# Antibody variants against Arabidopsis SWAP1

This site on SWAP1, a SURP domain protein from Arabidopsis thaliana, mixes exposed aromatic rings with lysines, arginine and acidic residues on a mostly helical surface. A binder has to cover the greasy parts while compensating the charges it shields from water.

Target sequence: LPADVAMELNGVLGNLNGTKESIKSAKIWFMQRSPFAPALAEALRDRVFAMDDSDRQMHIVYLANDILFDSLQRRTNLHEFDNEALAFRPILGSMLGRIYHFPQNKEENQSRLEKILQFWASKEVFDQDTISSLEKEMKSGP

Starting antibody Fv: VH: QVQLQESGPGLVKPSQTLSLTCTVSGYSFTSYHIHWVRQAPGQGLEWMGSIIPRGGQTGYNQKFKDRLTISKDTSKNQVVLTMTNMDPVDTATYYCARDIFFTQYYFDYWGHGTLVTVSS VL: DIVMTQTPLSLPVTPGEPASISCRASQSVSSFLAWYQQKPGQAPRLLIYEASDRATGIPPRFSGSGYGTDFTLTINNIESEDAAYYFCQQYMNFPYTFGEGTKVEIK

A model of the two together, with the target as the first chain:
């Protein structure tokens, strides 16, 4: 990940405050850097692991959701995952698991994460086998 | 069952401050964002602003910025609208509504609304 | 602010027949458009979100279509209980804005 992109990401994440405006702005920034999507997705996962605030961890999940939903709307072939879905698939299980087992607001965050997985299944962001694998990895923990 | 209920005065004099309360039940208070929307008699709906109950972050329609405050009381499952310097043109039915916490701002459940008349 | 323009503002209908309501945005709102039904003395009820997705419990005779600036709510096989005001709402940009509403009346 280029150093200038990494510094920009720090600023973007620093501006996330949970509002849908802040999440949308971060998503726009991310989508403009689509060639870096795998490295950026890994950086988001790593940031969730480094955080000690479950609210800020959840904001990163909302960002991932916005990115995945935007990329889904751009998908030209129903049977192929788009670039962003492919980038996020390998890191989502561990990212969600970190939050699922985090002690702050644990029960509420567990419910929110389950609703988000259900949303991804209902919108076919990922196929059902992938959703089942993510849920298993999430509940197993980090 | 999900329920939102607005309460407050039905009559306010010009220049006074309005305080309305939205009380929610049937779901976890911090799980959804809460919005205020009003509807003047015989007119369309107007979005006023929102709050994120978990953190208290607010967003306001610029039209109301200088006189609108939205706040919360988590212990009572309540969101409070406060609007200063009421004018007869502010006569409307005021609704609270919720949106889903992680995506787009459409409103899946609404309160019944409370009519506020601003007159002498 | 994004202006939402609905046509017609009044729509008399006959039970069993289809009806259509148009909503036009002053700039693109992508698919971020919802439709609501409001019966007299009641709060609005969400019918359609994301331009075409039916909300939970909404009968299939309600359908939405469109993208960008031009959107349509279609009510197939009108029933007498469908007499109501219908509103579109964009949620692309703040402030969120609504159409003026369409009054659907049974003849």
């Amino acid at each position: 990940l280029p150093a200038d992109v990494a510094m920009e990401l720090n600023g973007v994440l620093g501006n996330l405050n949970g509002t849908k405006e802040s999440i949308k702005s971060a998503k726009i920034w991310f989508m403009q850097r689509s060639p870096f999507a795998p490295a950026l997705a890994e950086a988001l996962r790593d940031r969730v692991f480094a955080m000690d605030d479950s609210d800020r961890q959840m904001h990163i999940v909302y960002l991932a959701n916005d990115i995945l939903f935007d990329s889904l709307q751009r998908r030209t072939n129903l049977h192929e995952f788009d670039n962003e879905a492919l980038a996020f698939r390998p890191i989502l299980g561990s990212m969600l698991g970190r939050i699922y087992h985090f002690p702050q607001n644990k029960e509420e965050n567990q419910s929110r994460l389950e609703k988000i997985l259900q949303f991804w299944a209902s919108k076919e962001v990922f196929d059902q086998d992938t959703i089942s694998s993510l849920e298993k990895e999430m509940k197993s923990g980090p | 069952q999900v329920q939102l209920q607005e309460s407050g005065p039905g009559l306010v004099k010009p220049s006074q401050t309005l305080s309305l309360t939205c009380t929610v039940s049937g779901y976890s208070f911090t799980s959804y964002h809460i919005h205020w929307v009003r509807q003047a008699p015989g007119q369309g709906l107007e979005w006023m602003g929102s709050i994120i109950p978990r953190g208290g972050q607010t967003g306001y329609n610029q039209k109301f910025k200088d006189r609108l405050t939205i706040s919360k009381d988590t212990s009572k499952n309540q969101v409070v609208l406060t609007m200063t310097n009421m004018d007869p043109v502010d006569t409307a039915t005021y609704y609270c509504a919720r949106d889903i916490f992680f995506t787009q701002y459409y409103f899946d459940y609404w309160g019944h609304g409370t009519l506020v008349t601003v007159s002498s | 602010d994004i202006v939402m323009t609905q046509t017609p503002l009044s729509l008399p209908v006959t039970p069993g027949e289809p009806a259509s309501i148009s909503c036009r945005a002053s700039q693109s709102v992508s698919s971020f458009l919802a439709w609501y039904q409001q019966k007299p003395g009641q709060a609005p009820r969400l019918l359609i979100y994301e331009a075409s997705d039916r909300a939970t419990g909404i009968p299939p005779r309600f359908s939405g279509s469109g993208y960008g600036t031009d959107f349509t709510l279609t009510i197939n096989n009108i029933e007498s209980e469908d007499a109501a005001y219908y509103f579109c709402q964009q949620y692309m940009n703040f402030p969120y804005t609504f159409g003026e509403g369409t009054k659907v009346e049974i003849k």

All structures and outcomes here are a model's predictions, plausible but untested by experiment. Numbering runs sequentially along each chain, and binder residues are labelled heavy or light.

1. Heavy I100→L was superior to the start by the score and became the parent sequence. Both residues hydrogen-bonded to target K20 through the CDR-H3 backbone, and light N93 lost a bond to target K24, so the contacts did not explain the gain.

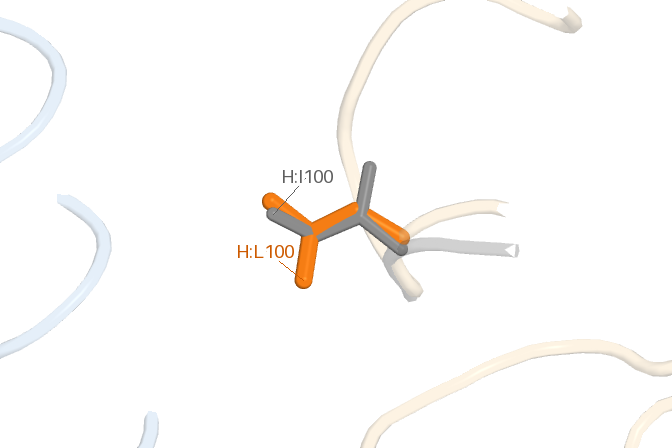
Heavy I100→L, with the old side chain gray and the new one orange; target residues, blue in close-ups, are too distant to appear. These views use one predicted model apiece and draw its polar contacts as dashes; a bond that most other predictions lack is treated as absent in the text.

2. Heavy H33→W / light N93→W was far inferior by the score, and the parent sequence stayed. The CDR-H1 histidine had rested against target K20, while the CDR-L3 asparagine had grazed target K24. The variant could not be placed reliably. Crowding was plausible, but either tryptophan could have been responsible.

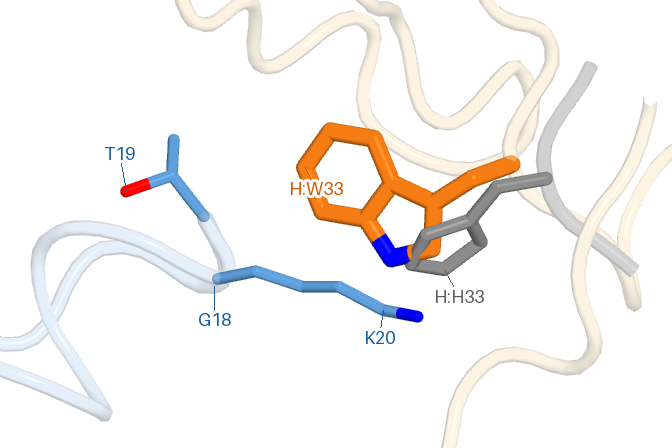
Heavy H33→W with target G18, T19 and K20.

3. Heavy G59→K also proved far inferior and was dropped. This CDR-H2 glycine had made no consistent target contact, and the lysine design gave no dependable binding geometry. A long, charged side chain may not have fitted there.

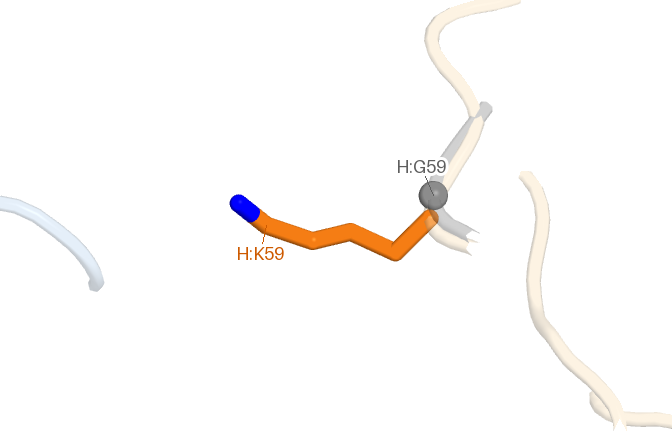
Heavy G59→K, with the old binder overlaid on the new pose.

4. Heavy S31→D / heavy G59→S was superior by the score, and both changes were kept. In CDR-H1, serine had only brushed target R112, whereas aspartate formed salt bridges with target R112 and K115. Heavy S59 lightly touched target T19 and E21. Charge pairing was an attractive explanation, although neither change was tested alone.

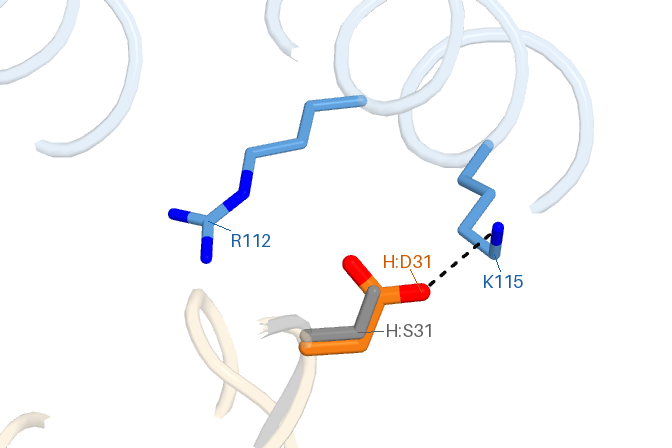
Heavy S31→D with target R112 and K115.

5. Heavy F102→Y was far inferior to the parent sequence. The CDR-H3 phenylalanine had nestled among target Y62, N65, I116 and F119. No trustworthy pose emerged for tyrosine, whose hydroxyl may have lacked room or a partner in this largely hydrophobic patch.

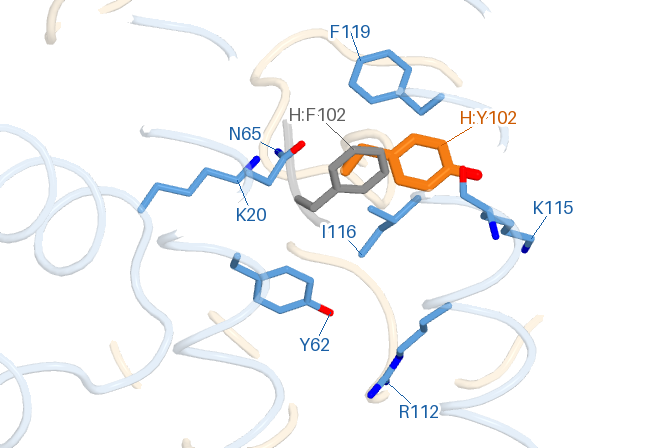
Heavy F102→Y with target residues including Y62, N65, I116 and F119.

6. Light Y49→W, a framework change, was probably inferior by the score and was not kept. A hydrogen bond to target K123 gave way to packing against target F69, F119 and K123. Among other shifts, heavy R54 lost its bond to target N109, so disturbances elsewhere may have offset the added packing.

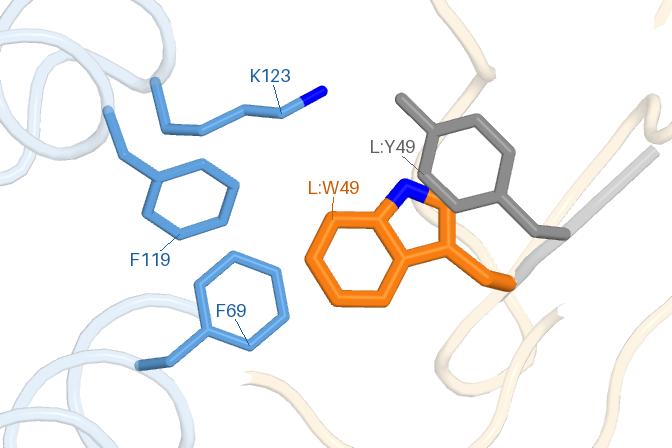
Light Y49→W with target F69, F119 and K123.

7. With heavy S59→N, the design was far inferior, and serine stayed. It had sat at the edge of target T19 and E21, while the asparagine variant had no reliable placement. Together with the lysine result, this suggested room for only a very small residue.

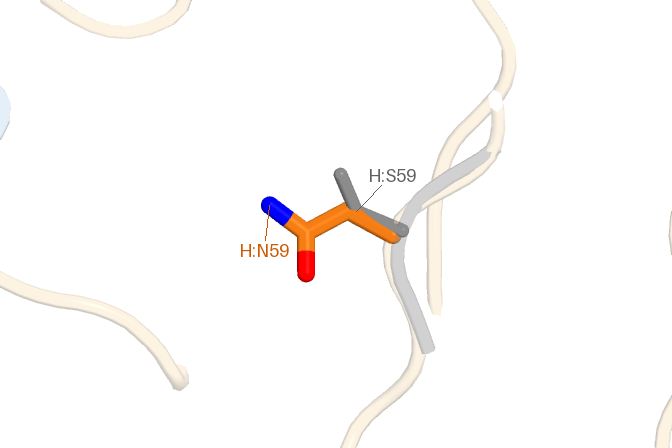
Heavy S59→N, with the old binder superimposed on the new pose.

8. Light F32→Y came out superior by the score and joined the parent sequence. The CDR-L1 phenylalanine had been skimming target K24 and K27, and tyrosine made a hydrogen bond to target D70. This hydroxyl had an acidic partner, which likely helped, though hydrogen bonds in CDR-H3 also rearranged.

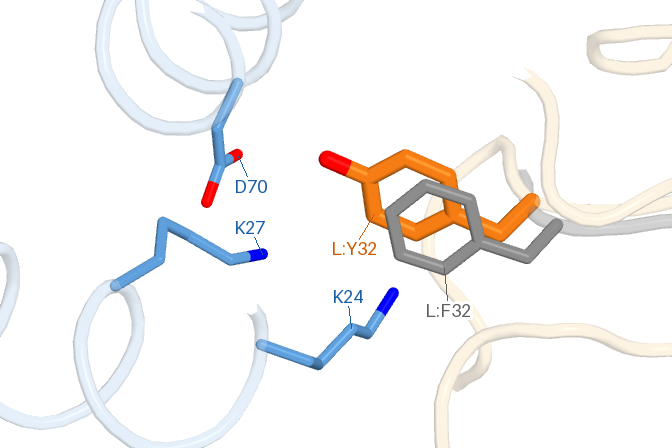
Light F32→Y with target K24, K27 and D70.

9. Heavy F101→V / heavy T103→A was about level with the parent sequence and was not adopted. Valine retained contact with target Y62 and R112 but not K115. Alanine preserved threonine's backbone bond to target K20 and its contact with target F119. Smaller side chains seemed tolerable at these CDR-H3 positions, perhaps helped by light Y32 reaching target Q73.

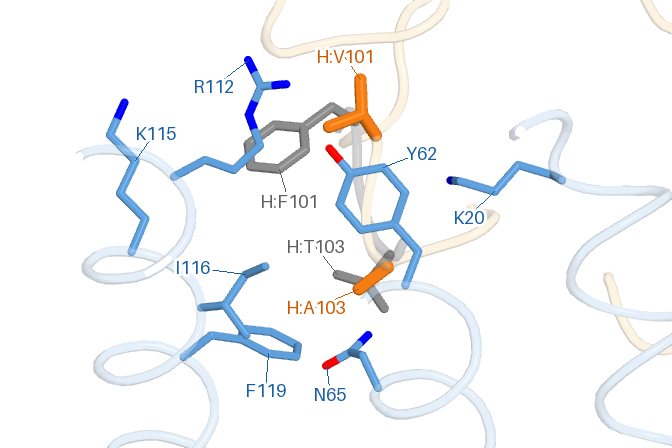
Heavy F101→V / heavy T103→A with target residues including K20, Y62, R112 and F119.

10. Heavy I52→N / heavy T103→G was superior by the score and became the parent sequence. In CDR-H2, isoleucine's packing against target G18 and T19 was replaced by a hydrogen bond to the G18 backbone. Glycine gave up contact with target F119 but kept the backbone bond to target K20. An amide can suit exposed loop backbone and glycine can ease a turn, but their contributions were not separated.

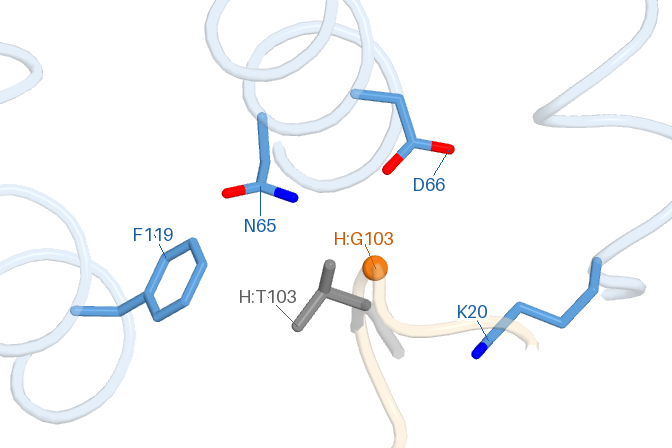
Heavy T103→G with target K20, N65, D66 and F119.

11. Heavy Y105→D was inferior and was set aside. The CDR-H3 tyrosine had lain against target K20, K24 and D66, hydrogen-bonding to the last. Aspartate contacted only K20, forming a salt bridge that apparently did not make up for the ring's broader coverage.

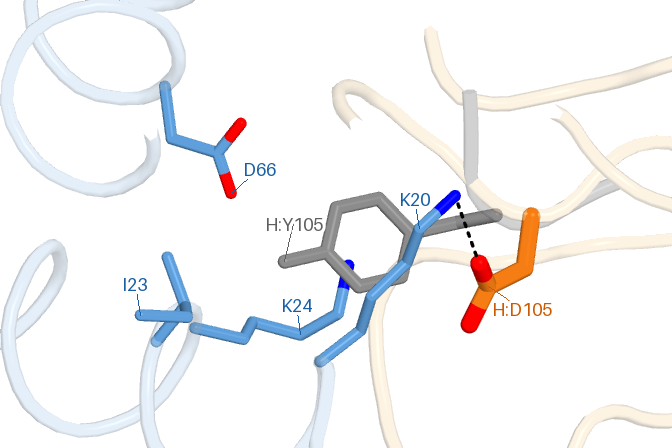
Heavy Y105→D with target K20, I23, K24 and D66.

12. Heavy D99→Y / light M92→Q was far inferior by the score, leaving the parent sequence unchanged. The CDR-H3 aspartate had formed a salt bridge with target K20, while the CDR-L3 methionine had scarcely reached target K24. Losing that bridge was the likelier cause, but two changes and an uncertain pose left the question open.

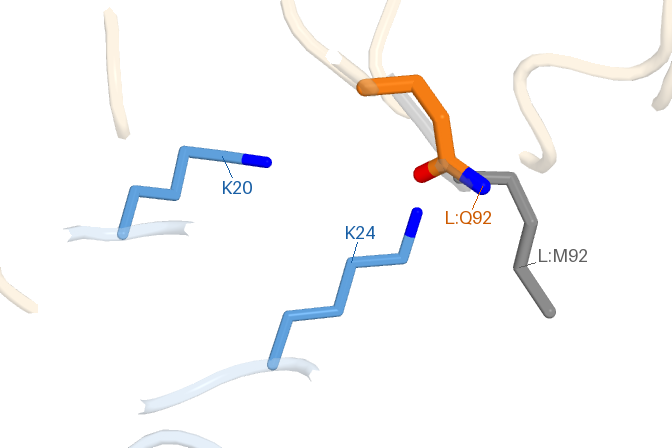
Light M92→Q with target K20 and K24.

13. Heavy F101→L / light Y91→W was likewise far inferior and was discarded. Phenylalanine had touched target Y62, R112, K115 and I116, whereas leucine reached only Y62. The CDR-L3 tryptophan kept the backbone bond to target K24, but light Y32 lost its bond to target D70. Since valine had been tolerated at heavy 101 in design 9, losing the ring seemed an incomplete explanation.

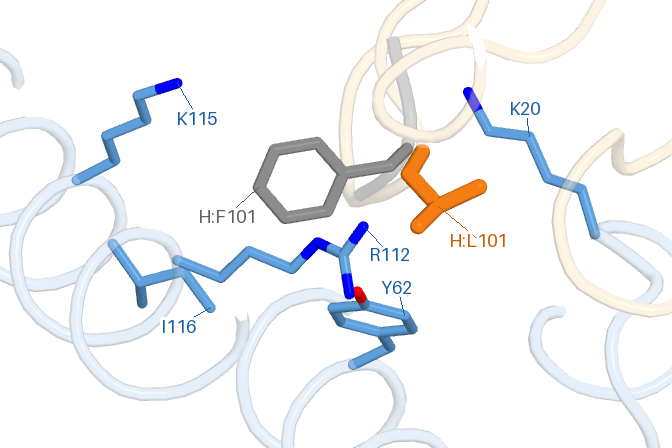
Heavy F101→L with target K20, Y62, R112, K115 and I116.

14. Heavy H33→Y / light M92→E was slightly superior by the score, and both were carried forward. Tyrosine kept histidine's contact with target K20, added T19 and hydrogen-bonded to the backbone of target G18. Glutamate remained peripheral, near target K24 and I28. Either fuller coverage of the loop or an acid near the lysine could have supplied the small gain.

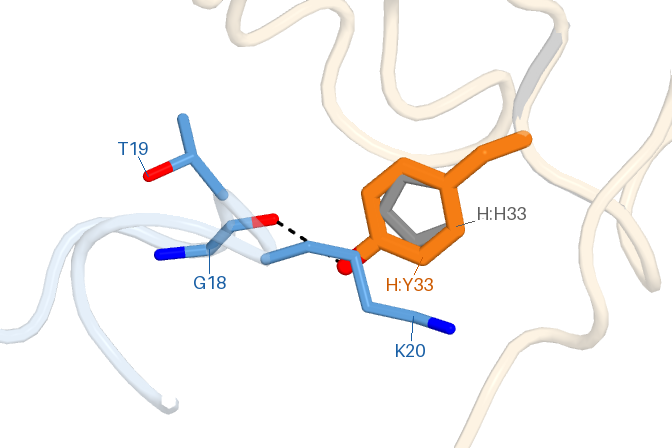
Heavy H33→Y with target G18, T19 and K20.

15. Heavy Y33→W / light E92→W was inferior to that parent sequence. Heavy W33 covered target G18, T19 and K20 but lacked tyrosine's hydrogen bond, and heavy S59 lost its contacts with target T19 and E21. Light W92 made only glancing contacts, over a wider area than glutamate. Added bulk seemed a poor trade for specific polar bonds.

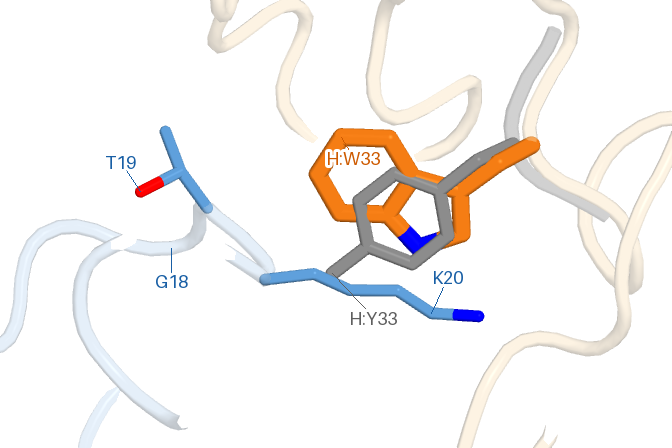
Heavy Y33→W with target G18, T19 and K20.

16. By the score, heavy R54→S was inferior, so arginine stayed. From CDR-H2 it had formed salt bridges with target D55 and E108 and a hydrogen bond to target N109. Serine bonded only to target R112. The arginine's network apparently outweighed any repulsion from that nearby positive charge.

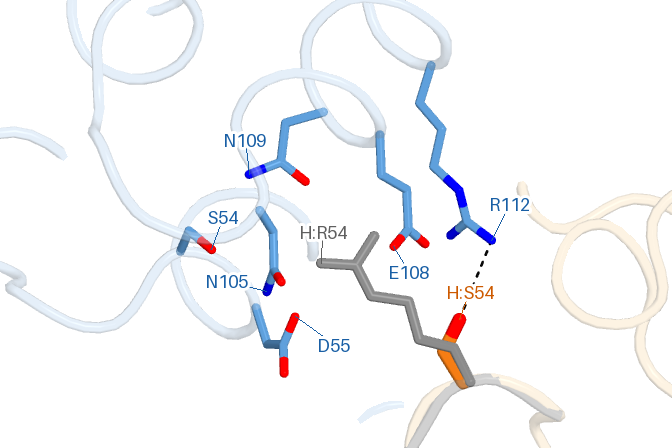
Heavy R54→S with target residues including D55, E108, N109 and R112.

17. Heavy D31→Q / light S31→N was slightly inferior by the score and was not retained. Glutamine replaced the salt bridges to target R112 and K115 with hydrogen bonds to target E108 and K115. In CDR-L1, asparagine turned a faint contact with target Q73 into a hydrogen bond. The result fitted a modest preference for an acid at heavy 31, without isolating it.

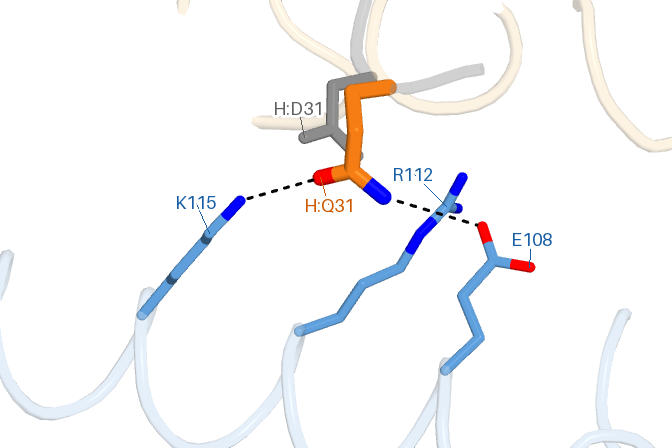
Heavy D31→Q with target E108, R112 and K115.

Design 14 was the best overall, far superior to the start by the score and with a confidently predicted interface. It carried heavy S31→D / H33→Y / I52→N / G59→S / I100→L / T103→G and light F32→Y / M92→E.

Final sequence: VH: QVQLQESGPGLVKPSQTLSLTCTVSGYSFTDYYIHWVRQAPGQGLEWMGSINPRGGQTSYNQKFKDRLTISKDTSKNQVVLTMTNMDPVDTATYYCARDLFFGQYYFDYWGHGTLVTVSS VL: DIVMTQTPLSLPVTPGEPASISCRASQSVSSYLAWYQQKPGQAPRLLIYEASDRATGIPPRFSGSGYGTDFTLTINNIESEDAAYYFCQQYENFPYTFGEGTKVEIK

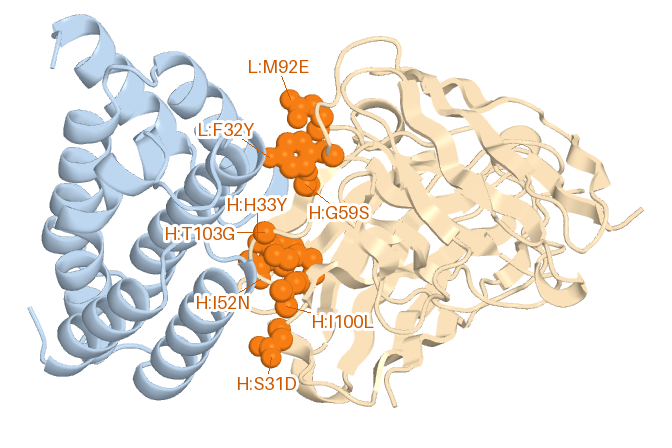
The final complex, with the target pale blue, the binder pale orange and side chains that differ from the start as orange spheres.

The predictions favored a hydrophobic center surrounded by matched polar groups. Heavy F102 sat against target Y62, I116 and F119, supported by the apparently more tolerant heavy F101. Target K20 was held by an acid at heavy 99, aromatic rings at heavy 33 and 105, and the backbone of heavy L100 and G103. Arginine at heavy 54 suited target D55 and E108, and aspartate at heavy 31 probably suited target R112 and K115. Hydrogen bonds from light Y32 to target D70, and from heavy Y33 and N52 to target G18, completed the favored pattern.

The predictions argued against a hydroxyl on heavy F102, residues larger than serine at heavy 59, and short replacements for heavy R54 or Y105. Replacing heavy D99 and adding tryptophans also looked unfavorable, although most of that evidence came from paired changes.